The starting design is a helical minibinder of 75 residues, directed at the GreA/GreB C-terminal domain-containing transcription elongation factor of a Legionellales bacterium. Nothing here is measured in the laboratory: all structures and outcomes are computed.

Target sequence: MNRAFVKELDGDQAETDLPVRPQSKHPNYITMKGLEKQKAYLHELILECSVLKTSNTLADKNKIKLLNADITYLKQRVESAIPIKVEAQEGEDIRFGATITLADENNTQYKFTIVGQDEVDTENGLISWVSPLASALIGKQAGDMITWARPIGALELEIEEFYYKG

Starting binder sequence: MIERLRERLKERFPEREAEDAAPLVNAYLYFGGDPDDEGGLLLFIKRMLRSKYDREKIDEMAEAAWEILQELKSE

Backbone model:
């Protein structure tokens, strides 16, 4: 049970009293680069929290509470991380960390990189290894066909090539 | 579900903000996010919006998106 109130104690106890957010049930695979970015983001949040702790407004206390929840969750993700050296991946089939180029029947090209759940980035084509699209790609080879079930309609894609860049 | 999420967000936020947040929920789910992973969704949305909004607005938008997603899942 949390204390009913958190006063001007400089927020030292907030993170220990918050409910723990559920973690994903999947293994927490992450690229080495992704883990470094995640640690850098965690550090950024901790610094932001320390700056806010010099304030005494009610709005800042709520911000600190939410920020501590994010920090606590992210610490757990960093601790459970299973880092993968993408540049050490080998083989004839697509695996975690692969960057894949695909083409549809109109020769429109698509490019995705299979990464961890915490690394998803829609602007840069980073897809989680647990996504349906990544699941369809893992184990496939160049020349294979897959179906991308998008909200706007299914799209048939040919795998043109893949590689691993660290 | 995306249209209903957008509609619900528009009830709480200006149209531009709802249009920025709602597609991120869809993207999170379609690219392998777990709809039951609160921390994952919140941090994804916050990470994607932090160049456009300050922390307070981002916190409000992310929490609202999570709440509405849970409501829509339960009908």

Binder helix 2 rests against target T122, I127 and P151, with F31 making a backbone hydrogen bond to target S128. In helix 3, L43 lies against target D70, Y73 and L74, while K46 and R50 form salt bridges with target D70 and E44, respectively. Helix 4 reaches target E48 and L66. Each candidate modifies the baseline, the best design so far.

## Candidate 1

What Y30E and D36F do to predicted binding is strengthen it greatly. Position 30 in helix 2 trades contact with target P151 for packing and a hydrogen bond with target W148, whose indole suits a carboxylate partner. Binder F31 also gains W148, and G32 gains a backbone hydrogen bond to target S128. Loop residue 36, which grazed target P22, has no stable partner, so helix 2 is the likelier source of the gain. Both substitutions enter the baseline.

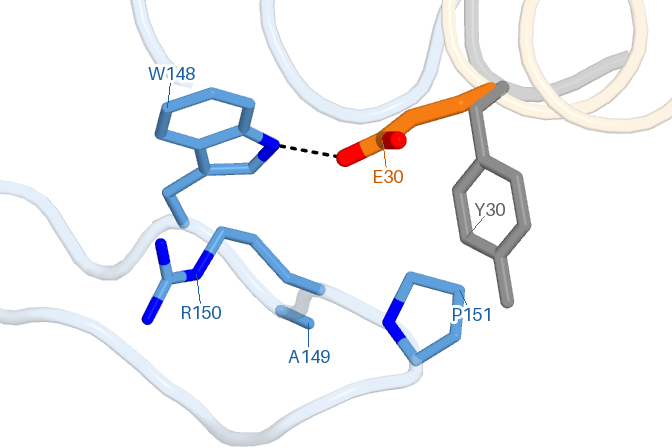
Y30E near target W148 and P151, with the old side chain gray, the new one orange and target residues blue. Here and below, any dashes link polar atoms that lie close in one sampled model; a bond that most other predictions lack is treated as absent in the text.

## Candidate 2

With D37I and K46N in place, predicted binding is far weaker than for the baseline. Loop residue 37 exchanges its hydrogen bond to target Y73 for packing against target P22 and S24. In helix 3, N46 cannot keep lysine's salt bridge to target D70. Either polar loss could be responsible, and the baseline stands.

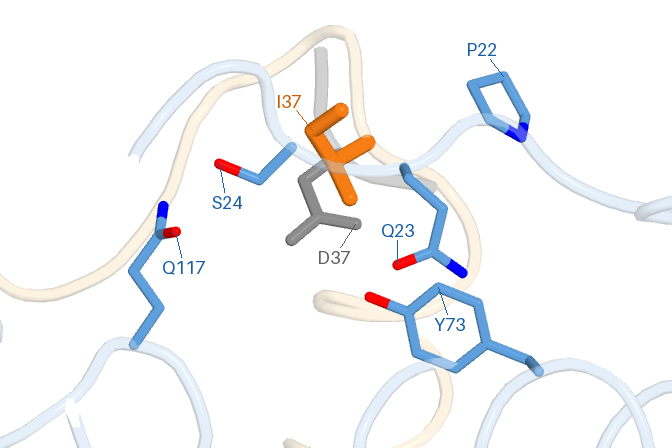
D37I near target P22, S24 and Y73.

## Candidate 3

E30R with L43I is a large predicted loss for binding. No reliable pose emerges, so new contacts are unknown. Arginine reverses the charge beside target W148 and near target R150, while isoleucine reshapes the side chain lying against target D70, Y73 and L74. Neither is kept.

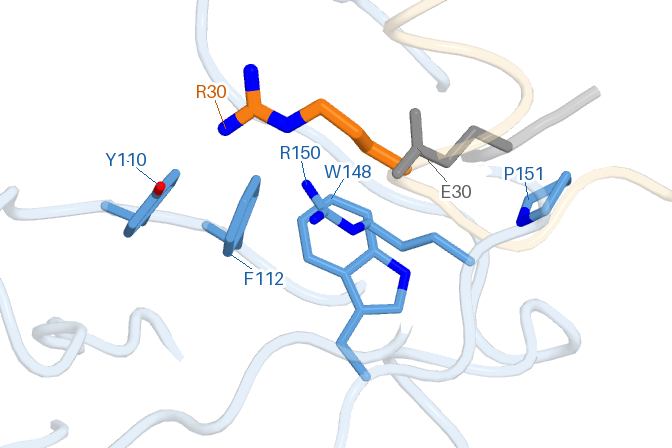
E30R near target W148, R150 and P151.

## Candidate 4

For G39I and F44T, both in helix 3, predicted binding gets much worse. The binder's placement becomes uncertain. Isoleucine adds bulk where glycine skimmed target R21 and Y73, and threonine removes the ring covering target V120 and T122. Crowding or lost hydrophobic contact may explain the rejection.

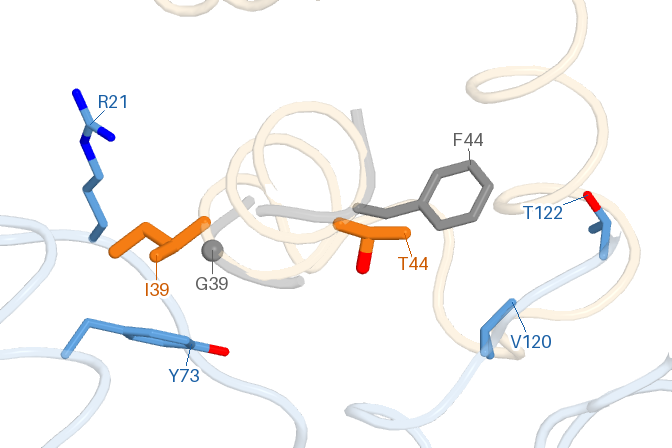
G39I and F44T near target R21, Y73, V120 and T122.

## Candidate 5

L43I and R50F leave the design a much weaker predicted binder. I43 retains leucine's partners and adds target Y41, while F50 loses arginine's marginal contact with target Y41 and E44. These contacts hardly explain so large a drop, although β-branched isoleucine suits a helix less well than leucine. The pair is discarded.

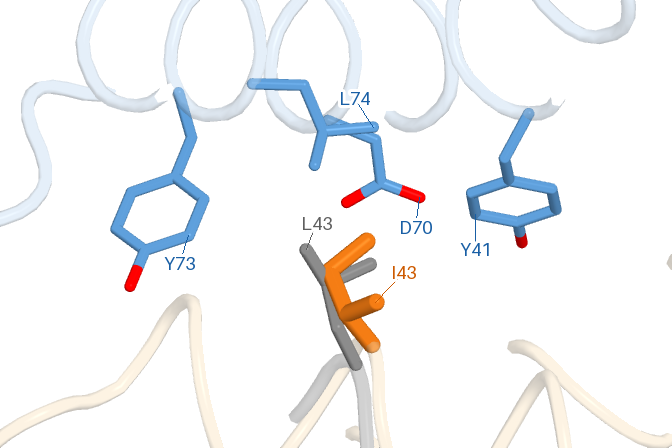
L43I near target Y41, D70, Y73 and L74.

## Candidate 6

The effect of R50L and D59F on predicted binding is to weaken it. L50 only brushes target Y41. In helix 4, F59 keeps aspartate's contact with target L66 and removes a like charge near target D70, without net benefit. Losing the positive charge near target E44 may matter. The baseline is unchanged.

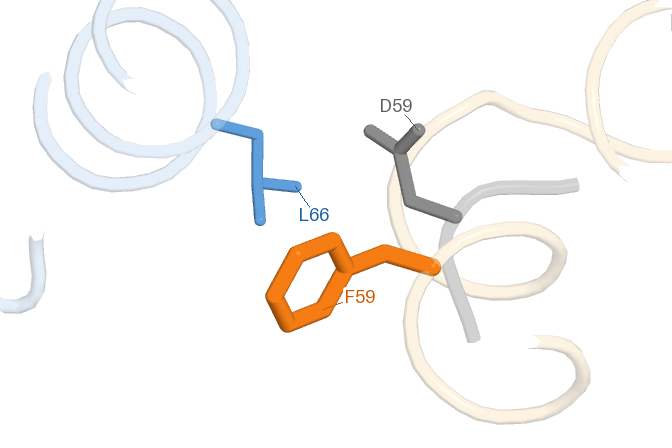
D59F beside target L66.

## Candidate 7

With G40I and R55Y, predicted binding is stronger than for the baseline. I40 in helix 3 keeps the backbone hydrogen bond to target Y73 and adds packing against target R77 and Q117. In helix 4, Y55 gives up arginine's salt bridge to target E48 but covers target L66 as well as L67 and hydrogen-bonds to target D70, a plausible fit for a ring bearing a hydroxyl. Binder D34 gains a hydrogen bond to target H26, and D37 switches from target Y73 to S24. Both substitutions are carried forward.

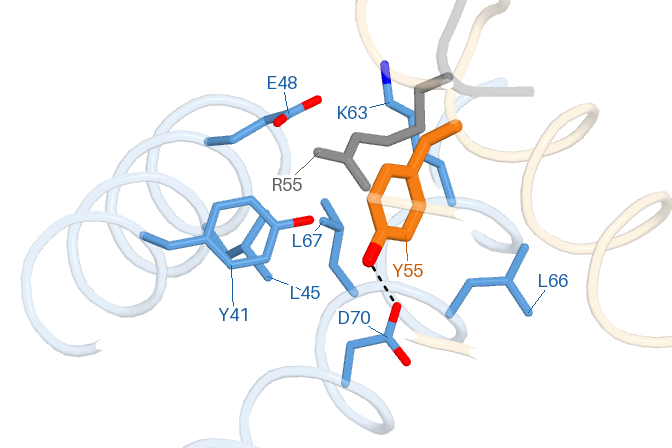
R55Y near target E48, L66, L67 and D70.

## Candidate 8

G32A with E56D amounts to a predicted loss for binding. At position 32 in helix 2, alanine loses glycine's backbone hydrogen bond to target S128. In helix 4, the shorter D56 loses glutamate's hydrogen bond to target N62 and its packing on target K63, probably for lack of reach. Neither is retained.

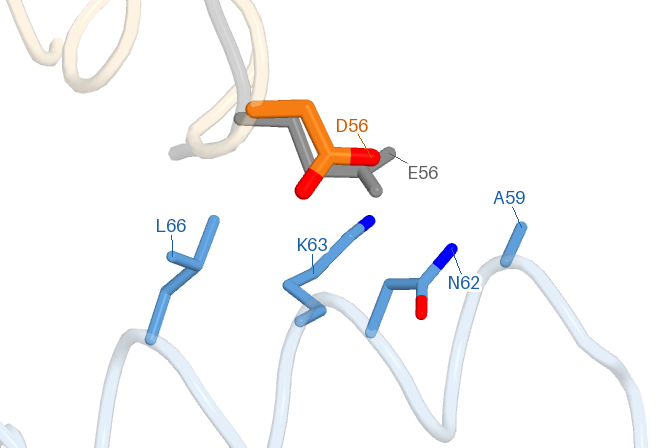
E56D near target N62, K63 and L66.

## Candidate 9

When L42M and Y55Q are introduced, predicted binding worsens sharply. No dependable pose is found. Methionine replaces the helix 3 leucine touching target R21, and glutamine removes the ring spanning target L66 and L67, plausibly the costlier change. The baseline stands.

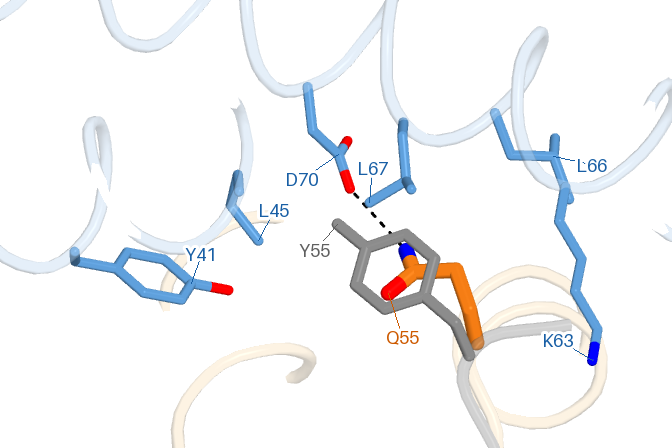
Y55Q near target L66, L67 and D70.

## Candidate 10

L43D and E56V make the design a far weaker predicted binder. Its position on the target is unresolved. Aspartate would put a negative charge beside target D70 and against hydrophobic L74, and valine cannot make the side-chain hydrogen bond to target N62. Both are dropped.

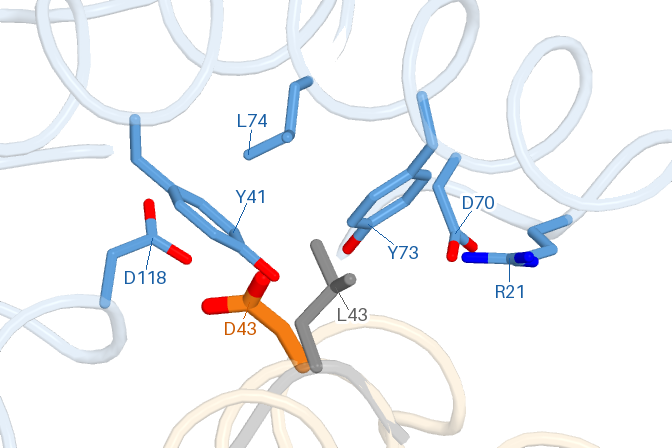
L43D near target D70, Y73 and L74, with the variant superimposed on the earlier design's pose.

## Candidate 11

What G32V and K46W do to predicted binding is weaken it greatly. The model settles on no clear pose. Valine may crowd the close backbone approach to target S128, while tryptophan removes the charge paired with target D70. The baseline is kept.

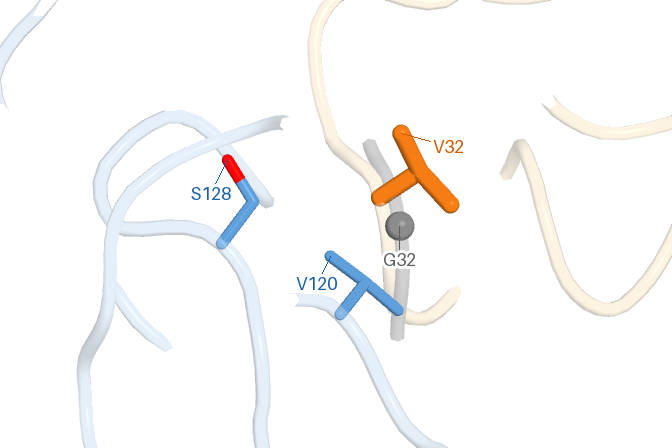
G32V near target V120 and S128.

## Candidate 12

With E30Y and G33A in place, predicted binding falls far below the baseline's. The restored tyrosine keeps glutamate's packing on target W148 and P151 and adds target R150. Loop residue 33, formerly skirting target V130, S131 and P132, now touches target Q117. Added contacts do not explain the decline; lost negative charge near R150 or lost glycine flexibility might. Neither substitution is adopted.

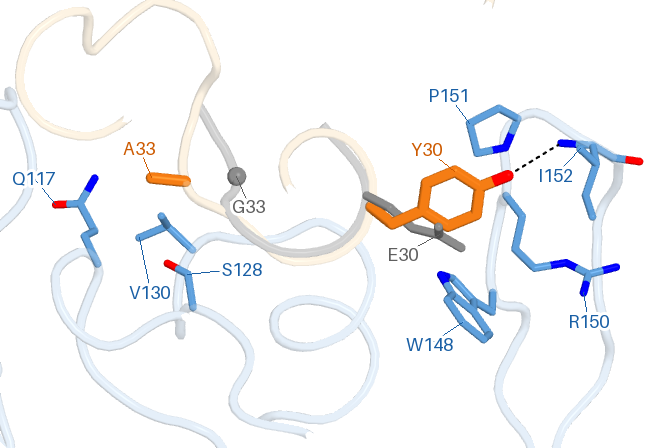
E30Y and G33A near target Q117, W148, R150 and P151.

## Candidate 13

E30G with D37E is a large predicted loss for binding. The pose is uncertain. Glycine removes the side chain resting on target W148 and P151 and may loosen helix 2. Glutamate may overshoot the hydrogen bonds that D37 makes to target S24 and Q117. The pair is rejected.

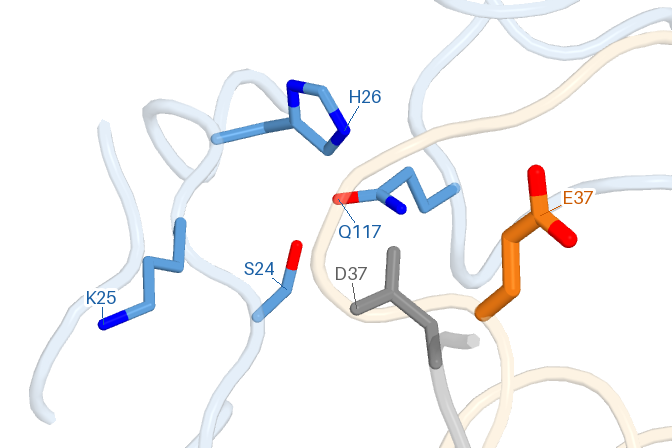
D37E near target S24 and Q117, with the variant superimposed on the earlier design's pose.

## Candidate 14

For A27K and L42V, predicted binding gets better. In helix 2, the longer K27 packs against target T122, which alanine scarcely reached. The smaller V42 withdraws from target R21, and binder E38 now contacts that arginine. Binder R47 leaves the backbone of target V120 to hydrogen-bond with target Q38 and lie against target Y41, while I40 loses target R77. The gain may reflect this wider rearrangement, and both substitutions join the baseline.

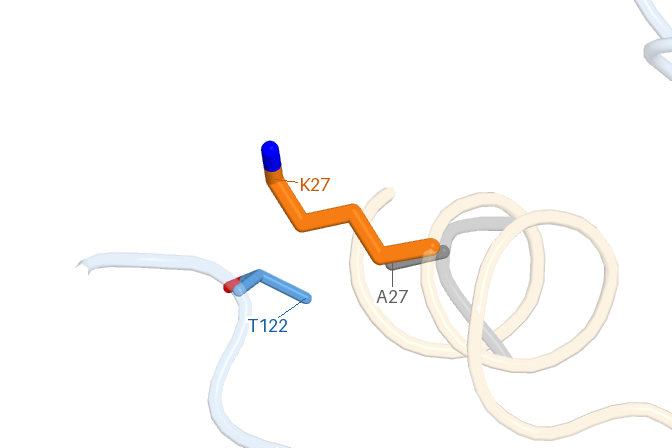
A27K beside target T122.

## Candidate 15

D37Q and Y55N leave a much weaker predicted binder. No trustworthy pose results. Glutamine lengthens and neutralizes the side chain bonded to target S24 and Q117, and asparagine is probably too small to cover target L66 and L67. The baseline is unchanged.

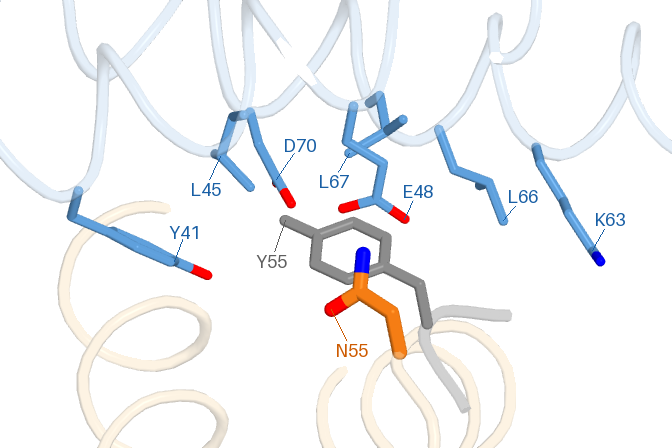
Y55N near target L66, L67 and D70.

## Candidate 16

The effect of F13L and G32V on predicted binding is a steep decline. Loop position 13 has no persistent target contact with either side chain, though it could affect the fold. V32 loses the backbone hydrogen bond to target S128, as A32 did, suggesting little room there. Binder R47 also abandons target Q38 and Y41. Neither substitution is kept.

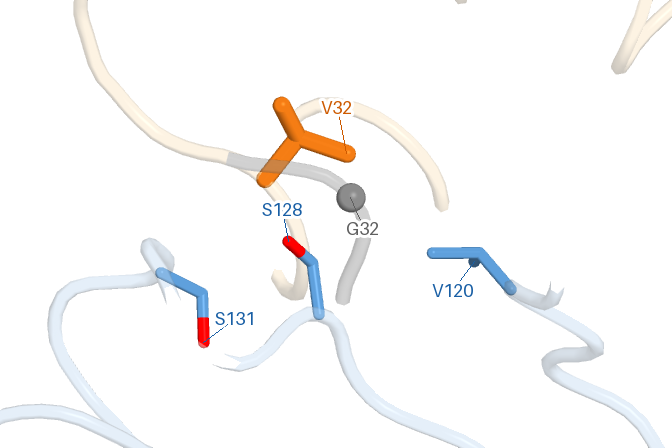
G32V near target V120, S128 and S131.

## Final design and target preferences

Candidate 14 is the best design overall, carrying A27K, Y30E, D36F, G40I, L42V and R55Y. Its modelled interface is confident, and its predicted binding is far stronger than the starting design's.

Final binder sequence: MIERLRERLKERFPEREAEDAAPLVNKYLEFGGDPFDEGILVLFIKRMLRSKYDYEKIDEMAEAAWEILQELKSE

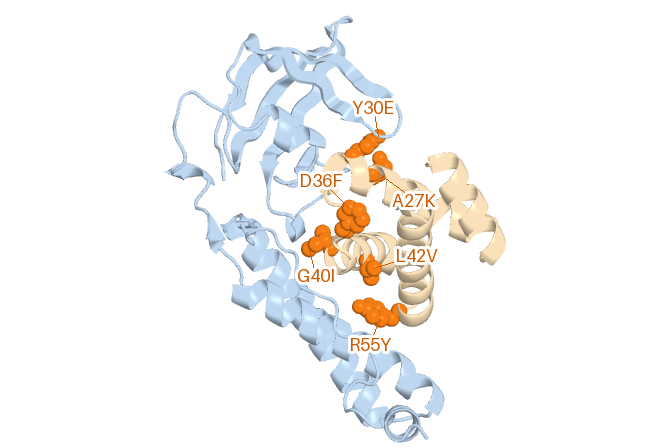
The final complex, with the target pale blue, the binder pale orange and side chains that differ from the start as orange spheres.

Because substitutions come in pairs, preferences at single positions remain inferences. At the target's strands, the predictions favor glutamate at binder position 30 near target R150 and P151, an aromatic F31 against target F112, I127 and W148, and glycine at 32 for backbone bonding to target S128. Along the target's helices, they favor leucine at 43 against target Y73 and tyrosine at 55 across target L66 and L67. Binder K27, I40 and F44 add packing on target T122, Q117 and V120, respectively.

The favored polar contacts need suitable charge and reach: binder D37 to target S24 and Q117, K46 to target D70, R50 to target E44 and E48, and E56 to target N62. The predictions argue against bulk at binder position 32, shortened or nonpolar side chains at 56, amides at 55, negative charge at 43, and hydrophobic replacements at 37, 46 and 50.